Designing a nanobody against ribosomal protein uS17

Our target is uS17, a protein of the small ribosomal subunit, from the PVC group of bacteria.

Its sequence, possibly just one domain, is: MSEKPRKPLTKYRGVVSRESGDQTIRVVLDYLTRHPKYGKILKRSTVAHVHDADKQAKVGDVVEICKCRPLSKTKNWRLIRVIESK

The starting nanobody is: QVQLVESGGGLVQAGGSLRLSCTASGRTDYILSYAWFRQAPGKERDRVSAISWSGRIIWYHDSVKGRFTISRDNAKNTVYLQMNSLKPEDTAVYYCAASEFFSRYYFSKADYWGQGTQVTVSS

The two are predicted to dock like this:
């Protein structure tokens, strides 16, 4: 076995808010962070522009996404899968 | 670890309005989303509406769009369902539900359930 395992893929969950014509979906992400000084859990909501090569996702779908190499100036996420369809 | 308590159900004439409330208590910091479900006698439990913790994502079943409005008040840990233009087919037990950030599901299933509140719409 390898002495140094590869880093696990960090997956984020969100909901598709808009579809674009360039295989791009806009996803509202929800995730948790920990306040670095006080340690309490913080909830975060932000927007990602996500590459959906196979046009799998539709507005309202719940999806999993991860970071990828930048595909364009603002598109550095890719779709992993649709978790919940509308 | 999370308790959900519904209120606001009752009997109303068709065309009337009711406002349901759901107050969450306990370890609410990990709640990702809230939803309202309903179950009529002899039918499966259906999702009526849902809202994310931030309020940025809202979902409605097609049968209630334009008539029902979901909202939330984070300061009070409370979710509301304003039900207008009620119809007899809206008669059901309405359940408040919540999902955690650690849940596999966002809106389709829930980790916590309230005990339900009866809504009856007479013609």
């Amino acid at each position: 076995m390898s002495e140094k395992p590869r880093k696990p893929l960090t997956k984020y969950r969100g909901v598709v808010s808009r579809e674009s014509g360039d295989q791009t979906i806009r996803v509202v992400l929800d995730y948790l962070t920990r306040h670095p000084k006080y340690g309490k859990i913080l909830k975060r909501s932000t927007v990602a522009h996500v590459h959906d090569a196979d046009k799998q996702a539709k507005v309202g779908d719940v999806v999993e996404i991860c970071k990828c190499r930048p595909l364009s100036k603002t598109k550095n996420w890719r779709l992993i899968r649709v978790i919940e369809s509308k | 670890q999370v308790q959900l308590v519904e209120s606001g159900g009752g009997l109303v004439q068709a065309g009337g309005s009711l406002r349901l409330s759901c107050t969450a208590s306990g370890r609410t910091d990990y709640i990702l989303s809230y939803a309202w479900f309903r179950q009529a006698p002899g039918k499966e439990r259906d999702r009526v509406s849902a809202i994310s913790w931030s309020g940025r994502i809202i979902w409605y079943h097609d049968s209630v769009k334009g008539r029902f409005t979901i909202s939330r008040d984070n300061a009070k840990n409370t979710v509301y369902l304003q039900m207008n233009s009620l119809k007899p087919e809206d008669t059901a037990v309405y359940y408040c539900a919540a999902s955690e950030f650690f849940s596999r599901y966002y809106f389709s299933k829930a980790d916590y359930w309230g005990q339900g509140t009866q809504v009856t719409v007479s013609s």

The site is mostly beta strand. It mixes the target's charged R13, D30, K43 and E84 with its hydrophobic V15, V28, L32 and V62, and includes the C-terminal tail. Numbering is sequential along each chain, not by an antibody scheme. Every structure and binding outcome here is a prediction, with no measurement behind it. Each variant is made from, and compared with, the best design so far, which we call the reference.

We begin with F101A in CDR3, which is predicted to underperform the reference. The binder's F101 lies against the target's D30, Y31, L32 and K43, and its backbone hydrogen-bonds to R13. Alanine keeps no stable contact, presumably because a methyl group cannot span that surface.

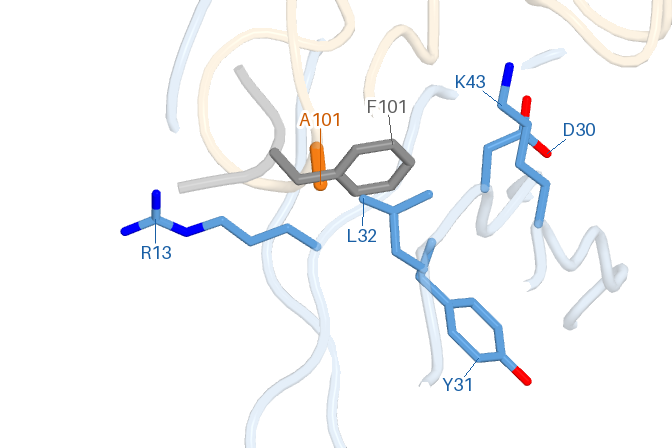
F101A beside the target's R13, D30, Y31, L32 and K43, with the old side chain gray, the new one orange and the target blue. Dashes in these pictures mark polar contacts in a single prediction; only those that persist from model to model count as bonds in the text.

With S108Y, also in CDR3, the binder likely ranks above the reference. Serine contacts only the target's E84. Tyrosine keeps the backbone hydrogen bond there, rests against G60, V62, S85 and K86, and hydrogen-bonds to the G60 backbone. The ring seems to cover surface that serine cannot reach, and this becomes our reference.

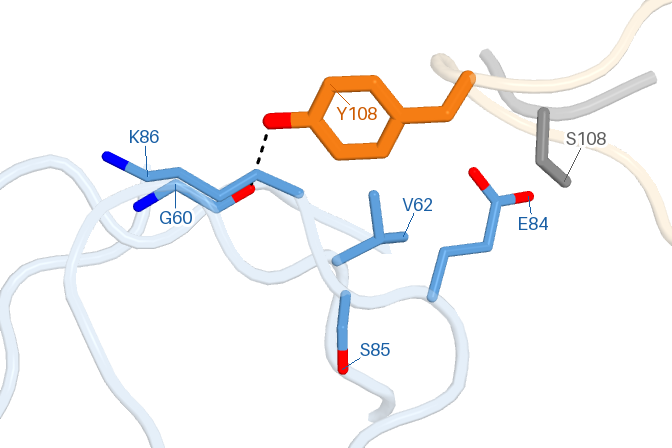
S108Y with the target's G60, V62, E84, S85 and K86.

If we substitute Y106N, we expect much weaker binding. This CDR3 tyrosine covers the target's R13, G14, V15, D30 and V62, and hydrogen-bonds to D30 and, through its backbone, E84. The asparagine variant cannot be placed reliably, suggesting that a small amide is no replacement for the ring.

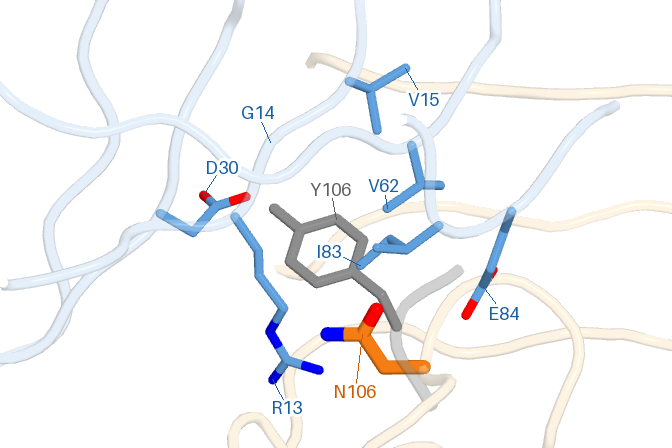
Y106N laid onto the earlier pose, with the target's R13, G14, V15, D30, V62, I83 and E84.

Next is Y108F, predicted to underperform the reference. Phenylalanine still touches the target's S85 and K86, but loses the hydrogen bond to G60 and the packing against G60 and V62. Only a hydroxyl has gone, so that group probably helps hold the ring in place.

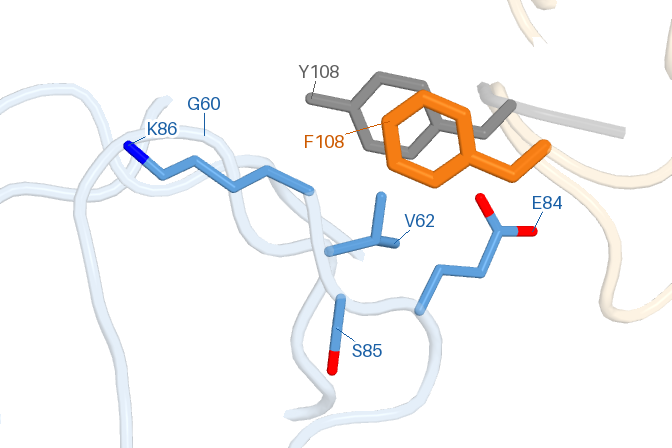
Y108F with the target's G60, V62, E84, S85 and K86.

With I57L/K109R, the binder likely ranks alongside the reference. In CDR2, leucine covers the target's V15 and V28 just as isoleucine does. In CDR3, arginine rests against E84, which lysine only grazes. Both substitutions preserve the chemistry, and we carry neither forward.

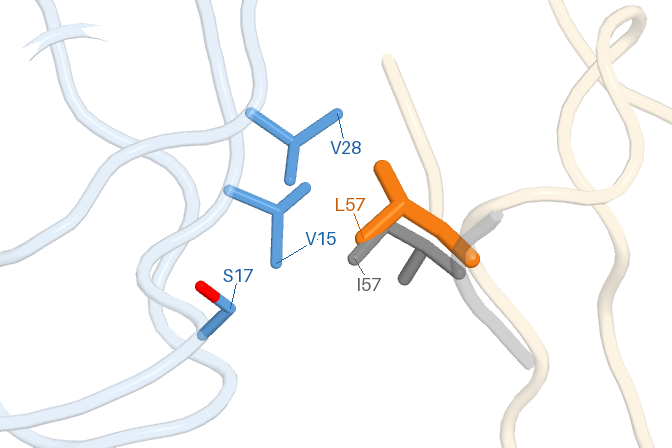
I57L with the target's V15, S17 and V28.

Substitute I57L/F101A, and the modelled binding is much weaker. Leucine keeps the target's V15 and V28 and adds S17, while alanine retains only L32 from the phenylalanine's contacts. The missing ring is the likelier cause, since F101A also costs on its own.

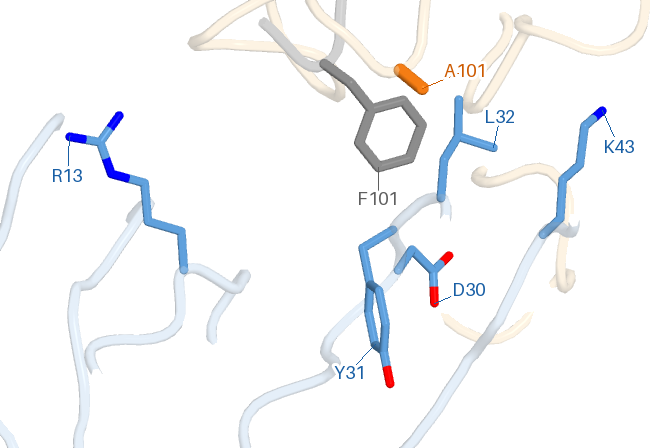
F101A with the target's R13, D30, Y31, L32 and K43.

Now take Y105R/F107E, predicted to fall far short of the reference. The binder's Y105 only brushes the target's R13 and E84, and F107 bonds to E84 through its backbone. No dependable pose emerges. The new charges may repel R13 and E84, or the rings may support CDR3; we cannot separate the substitutions.

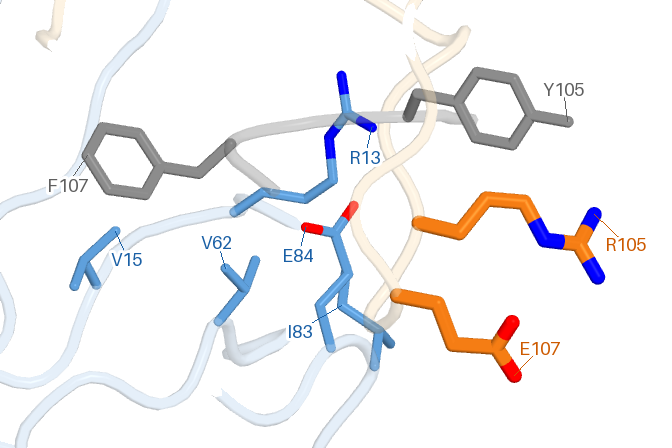
Y105R/F107E laid onto the earlier pose, with the target's R13, V15, V62, I83 and E84.

With W59Y/F102V, the binder likely ranks below the reference. In CDR2, tryptophan leans on the target's K86, which tyrosine hardly reaches. In CDR3, valine loses the phenylalanine's contact with the target's L32. Both side chains shrink, and either could be responsible.

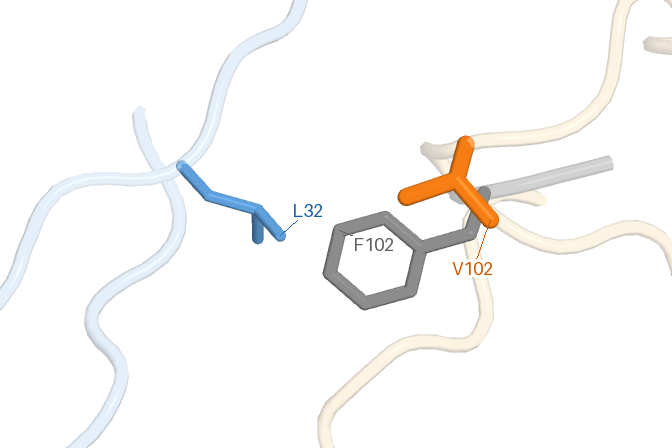
F102V with the target's L32.

For Y105N/Y106P, we expect much weaker binding, and the variant has no reliable placement. Y105 contributes little contact, but proline removes both the extensively packed Y106 ring and the backbone NH available for hydrogen bonding. This fits Y106N, although Y105N may contribute.

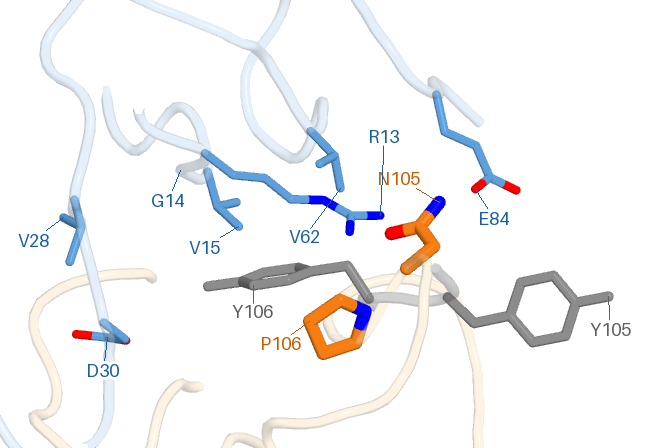
Y105N/Y106P with the target's R13, G14, V15, V28, D30, V62 and E84.

The binder carrying F101P is predicted to underperform the reference by a wide margin. Its pose is too uncertain to read contacts from. Proline gives up the aromatic ring and constrains the backbone where it bonds to the target's R13, and both could matter.

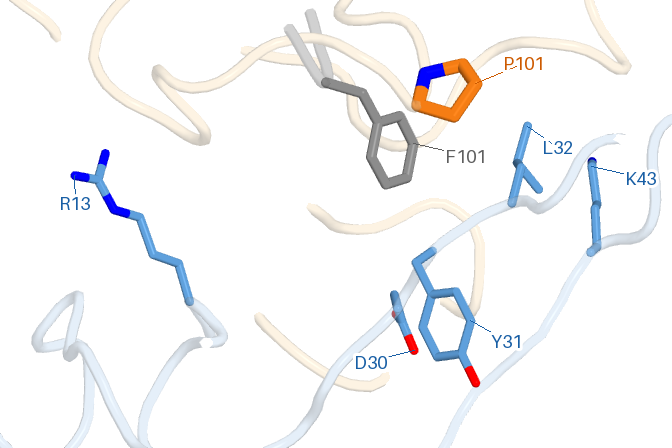
F101P with the target's R13, D30, Y31, L32 and K43.

With D29Q/K109R, the binder likely ranks above the reference. Before and after, position 29 in CDR1 only grazes the target's K43, and position 109 only grazes E84. The contacts do not explain the gain, and neither substitution is tested alone. We carry both forward in the new reference.

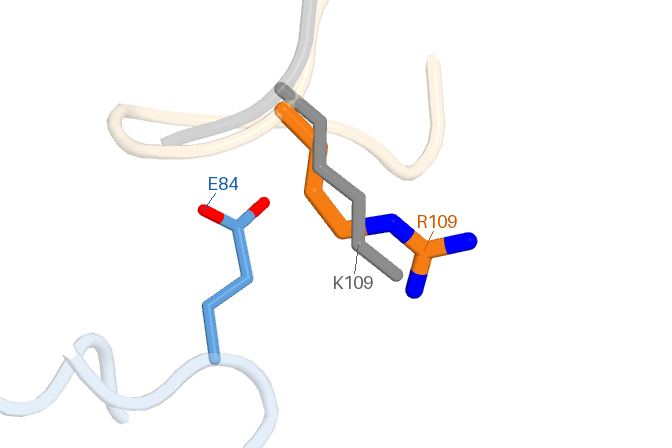
K109R with the target's E84.

If we substitute I57V/Y108F, we expect weaker binding. Valine keeps the target's V15 and V28 and adds S17. Phenylalanine still packs near G60, but the tyrosine's hydrogen bonds to G60 and E84 disappear, as do CDR3 bonds to R13. This agrees with Y108F alone, without clearing I57V.

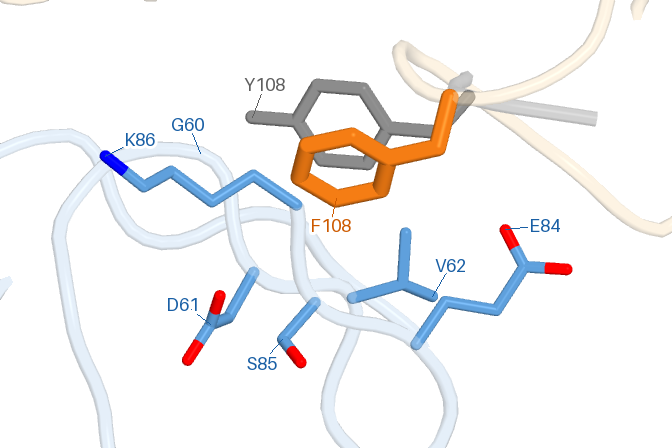
Y108F with the target's G60, D61, V62, E84, S85 and K86.

Next, L32H/F102I is predicted to underperform the reference. The binder's L32, in CDR1, rests against the target's D30, and histidine adds a hydrogen bond there. But isoleucine loses the target's L32, and CDR3 loses bonds to R13. The new bond apparently does not make up for these losses.

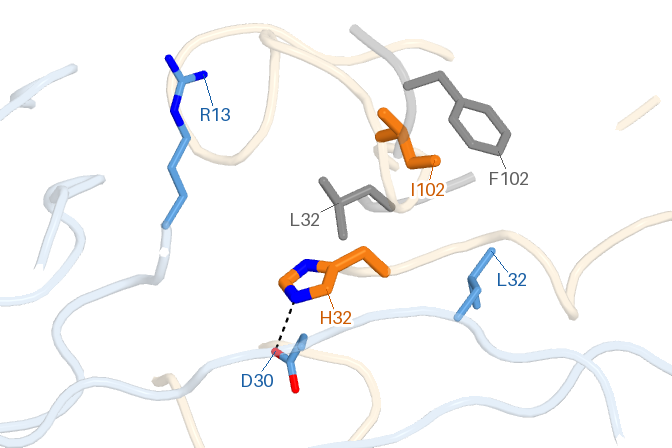
L32H/F102I with the target's R13, D30 and L32.

With Y108R, the binder likely ranks far below the reference. Arginine contacts only the target's E84, leaving G60, V62, S85 and K86 behind. A positive charge might look attractive beside glutamate, but this patch seems to prefer a flat ring with a hydroxyl.

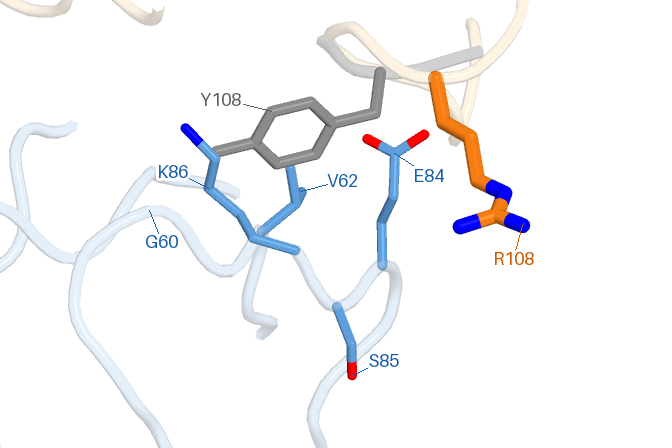
Y108R with the target's G60, V62, E84, S85 and K86.

Substitute R104Y/Y108R, and we again expect much weaker binding. The binder's R104 bonds to the target's R13 through its backbone. In the variant, the pose shifts and neither new residue holds a contact. Y108R is already costly alone, so the share due to R104Y is unclear.

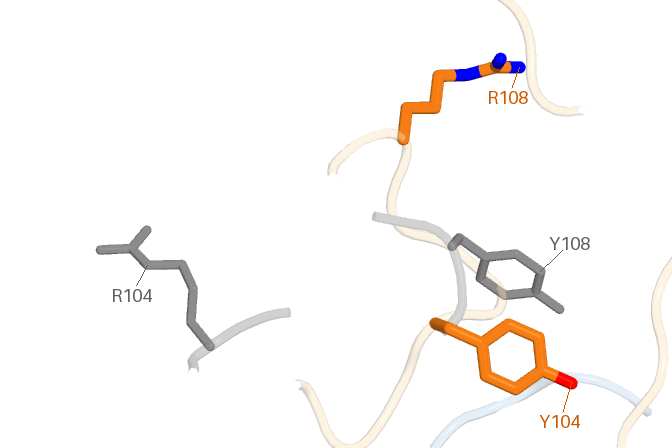
R104Y/Y108R with the old binder laid onto the new pose, and no target residue near enough to draw.

The binder carrying L32W is predicted to fall far short of the reference. Tryptophan keeps the target's D30 and adds V15, yet the binder's F101, S103 and Y106 lose hydrogen bonds to R13. Histidine here accompanies the same losses, so a ring at this position may crowd CDR3.

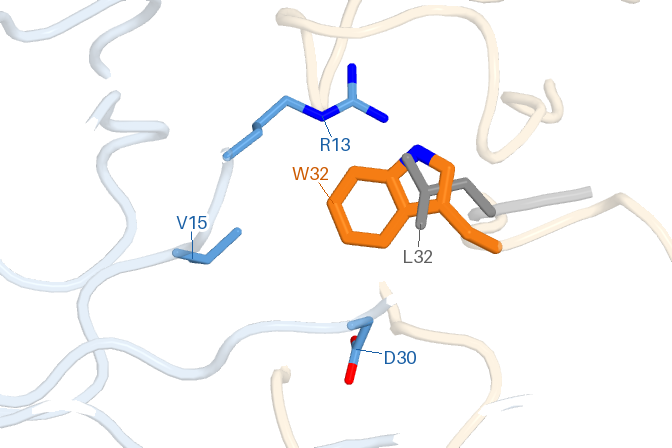
L32W with the target's R13, V15 and D30.

With F101L, the binder likely ranks far below the reference. Of the phenylalanine's contacts, leucine keeps only the target's L32, and the binder's F102 and Y106 lose contacts too. Hydrophobicity alone appears insufficient; the ring's shape probably matters.

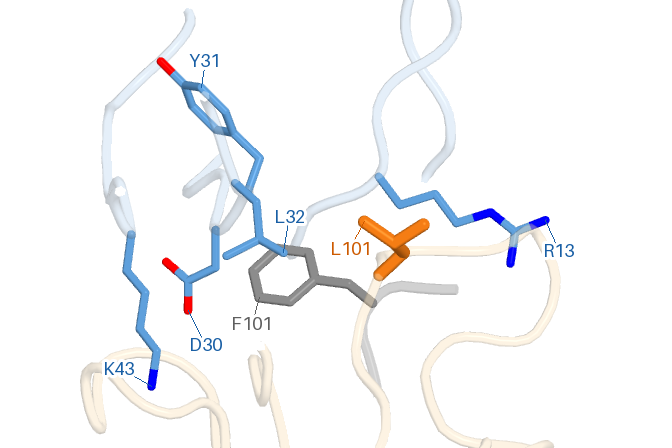
F101L with the target's R13, D30, Y31, L32 and K43.

If we substitute W53Y in CDR2, the modelled binding is much weaker. Tryptophan hydrogen-bonds to the target's D30 and lies along K43, R44 and S45. Tyrosine keeps only K43, and the binder's Y106 also lets go of D30. The indole's breadth and NH donor seem to suit this spot.

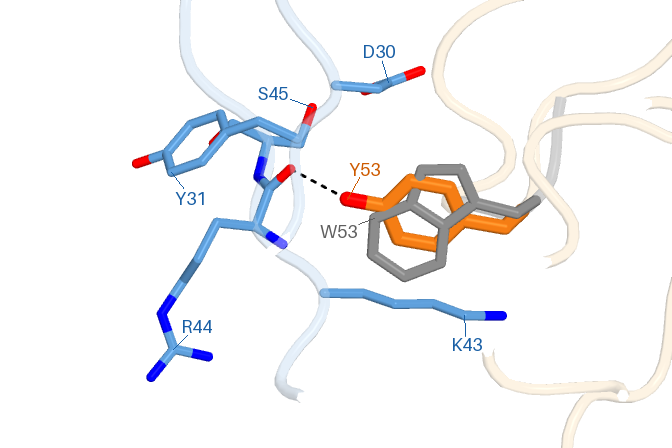
W53Y with the target's D30, Y31, K43, R44 and S45.

The variant F101P/F102I is predicted to underperform the reference greatly. Proline touches only the target's L32, isoleucine makes no lasting contact, and CDR3 loses bonds to R13. This echoes F101P alone, leaving the cost of F102I uncertain.

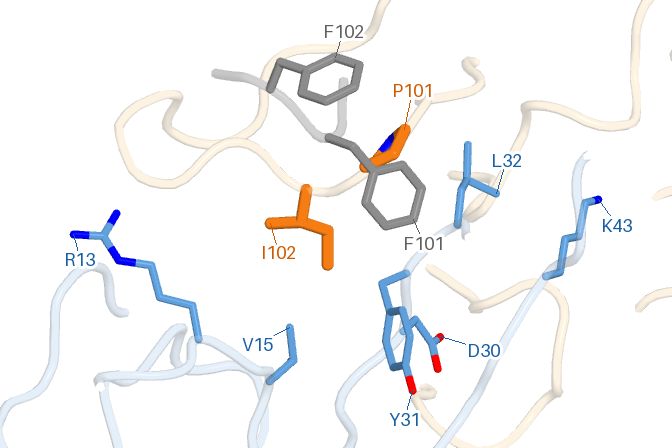
F101P/F102I with the target's R13, V15, D30, Y31, L32 and K43.

The best design overall carries D29Q/S108Y/K109R. It is predicted to bind far better than the starting nanobody, with moderate confidence in the modelled interface.

Its sequence is: QVQLVESGGGLVQAGGSLRLSCTASGRTQYILSYAWFRQAPGKERDRVSAISWSGRIIWYHDSVKGRFTISRDNAKNTVYLQMNSLKPEDTAVYYCAASEFFSRYYFYRADYWGQGTQVTVSS

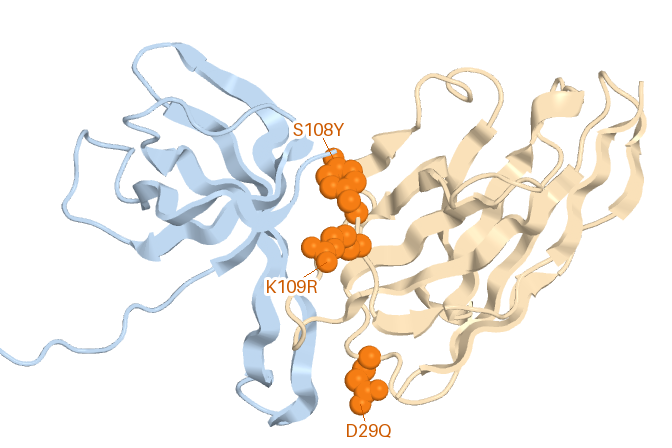
The final complex, with the target pale blue, the binder pale orange and the side chains that differ from the start as orange spheres.

So what does this target want? The predictions favor particular aromatic side chains on the binder: phenylalanine at 101 over the target's D30, Y31, L32 and K43; tyrosine at 106 across V15 and V62; and tyrosine at 108, with its hydroxyl reaching the G60 backbone. They favor tryptophan at 53, which joins Y106 in bonding to D30, and a CDR3 backbone able to hydrogen-bond to R13 and E84.

With less certainty, because the evidence comes from pairs, they favor keeping the binder's W59 and F102, an aliphatic residue at 57, and Q29 together with R109. They argue against proline at 101 or 106, smaller side chains at 53, 101 or 106, arginine at 108, bulky rings in place of the binder's L32, and the charged pair Y105R/F107E. A new contact is a poor bargain, in these models, when CDR3 loses its hold on the target's R13.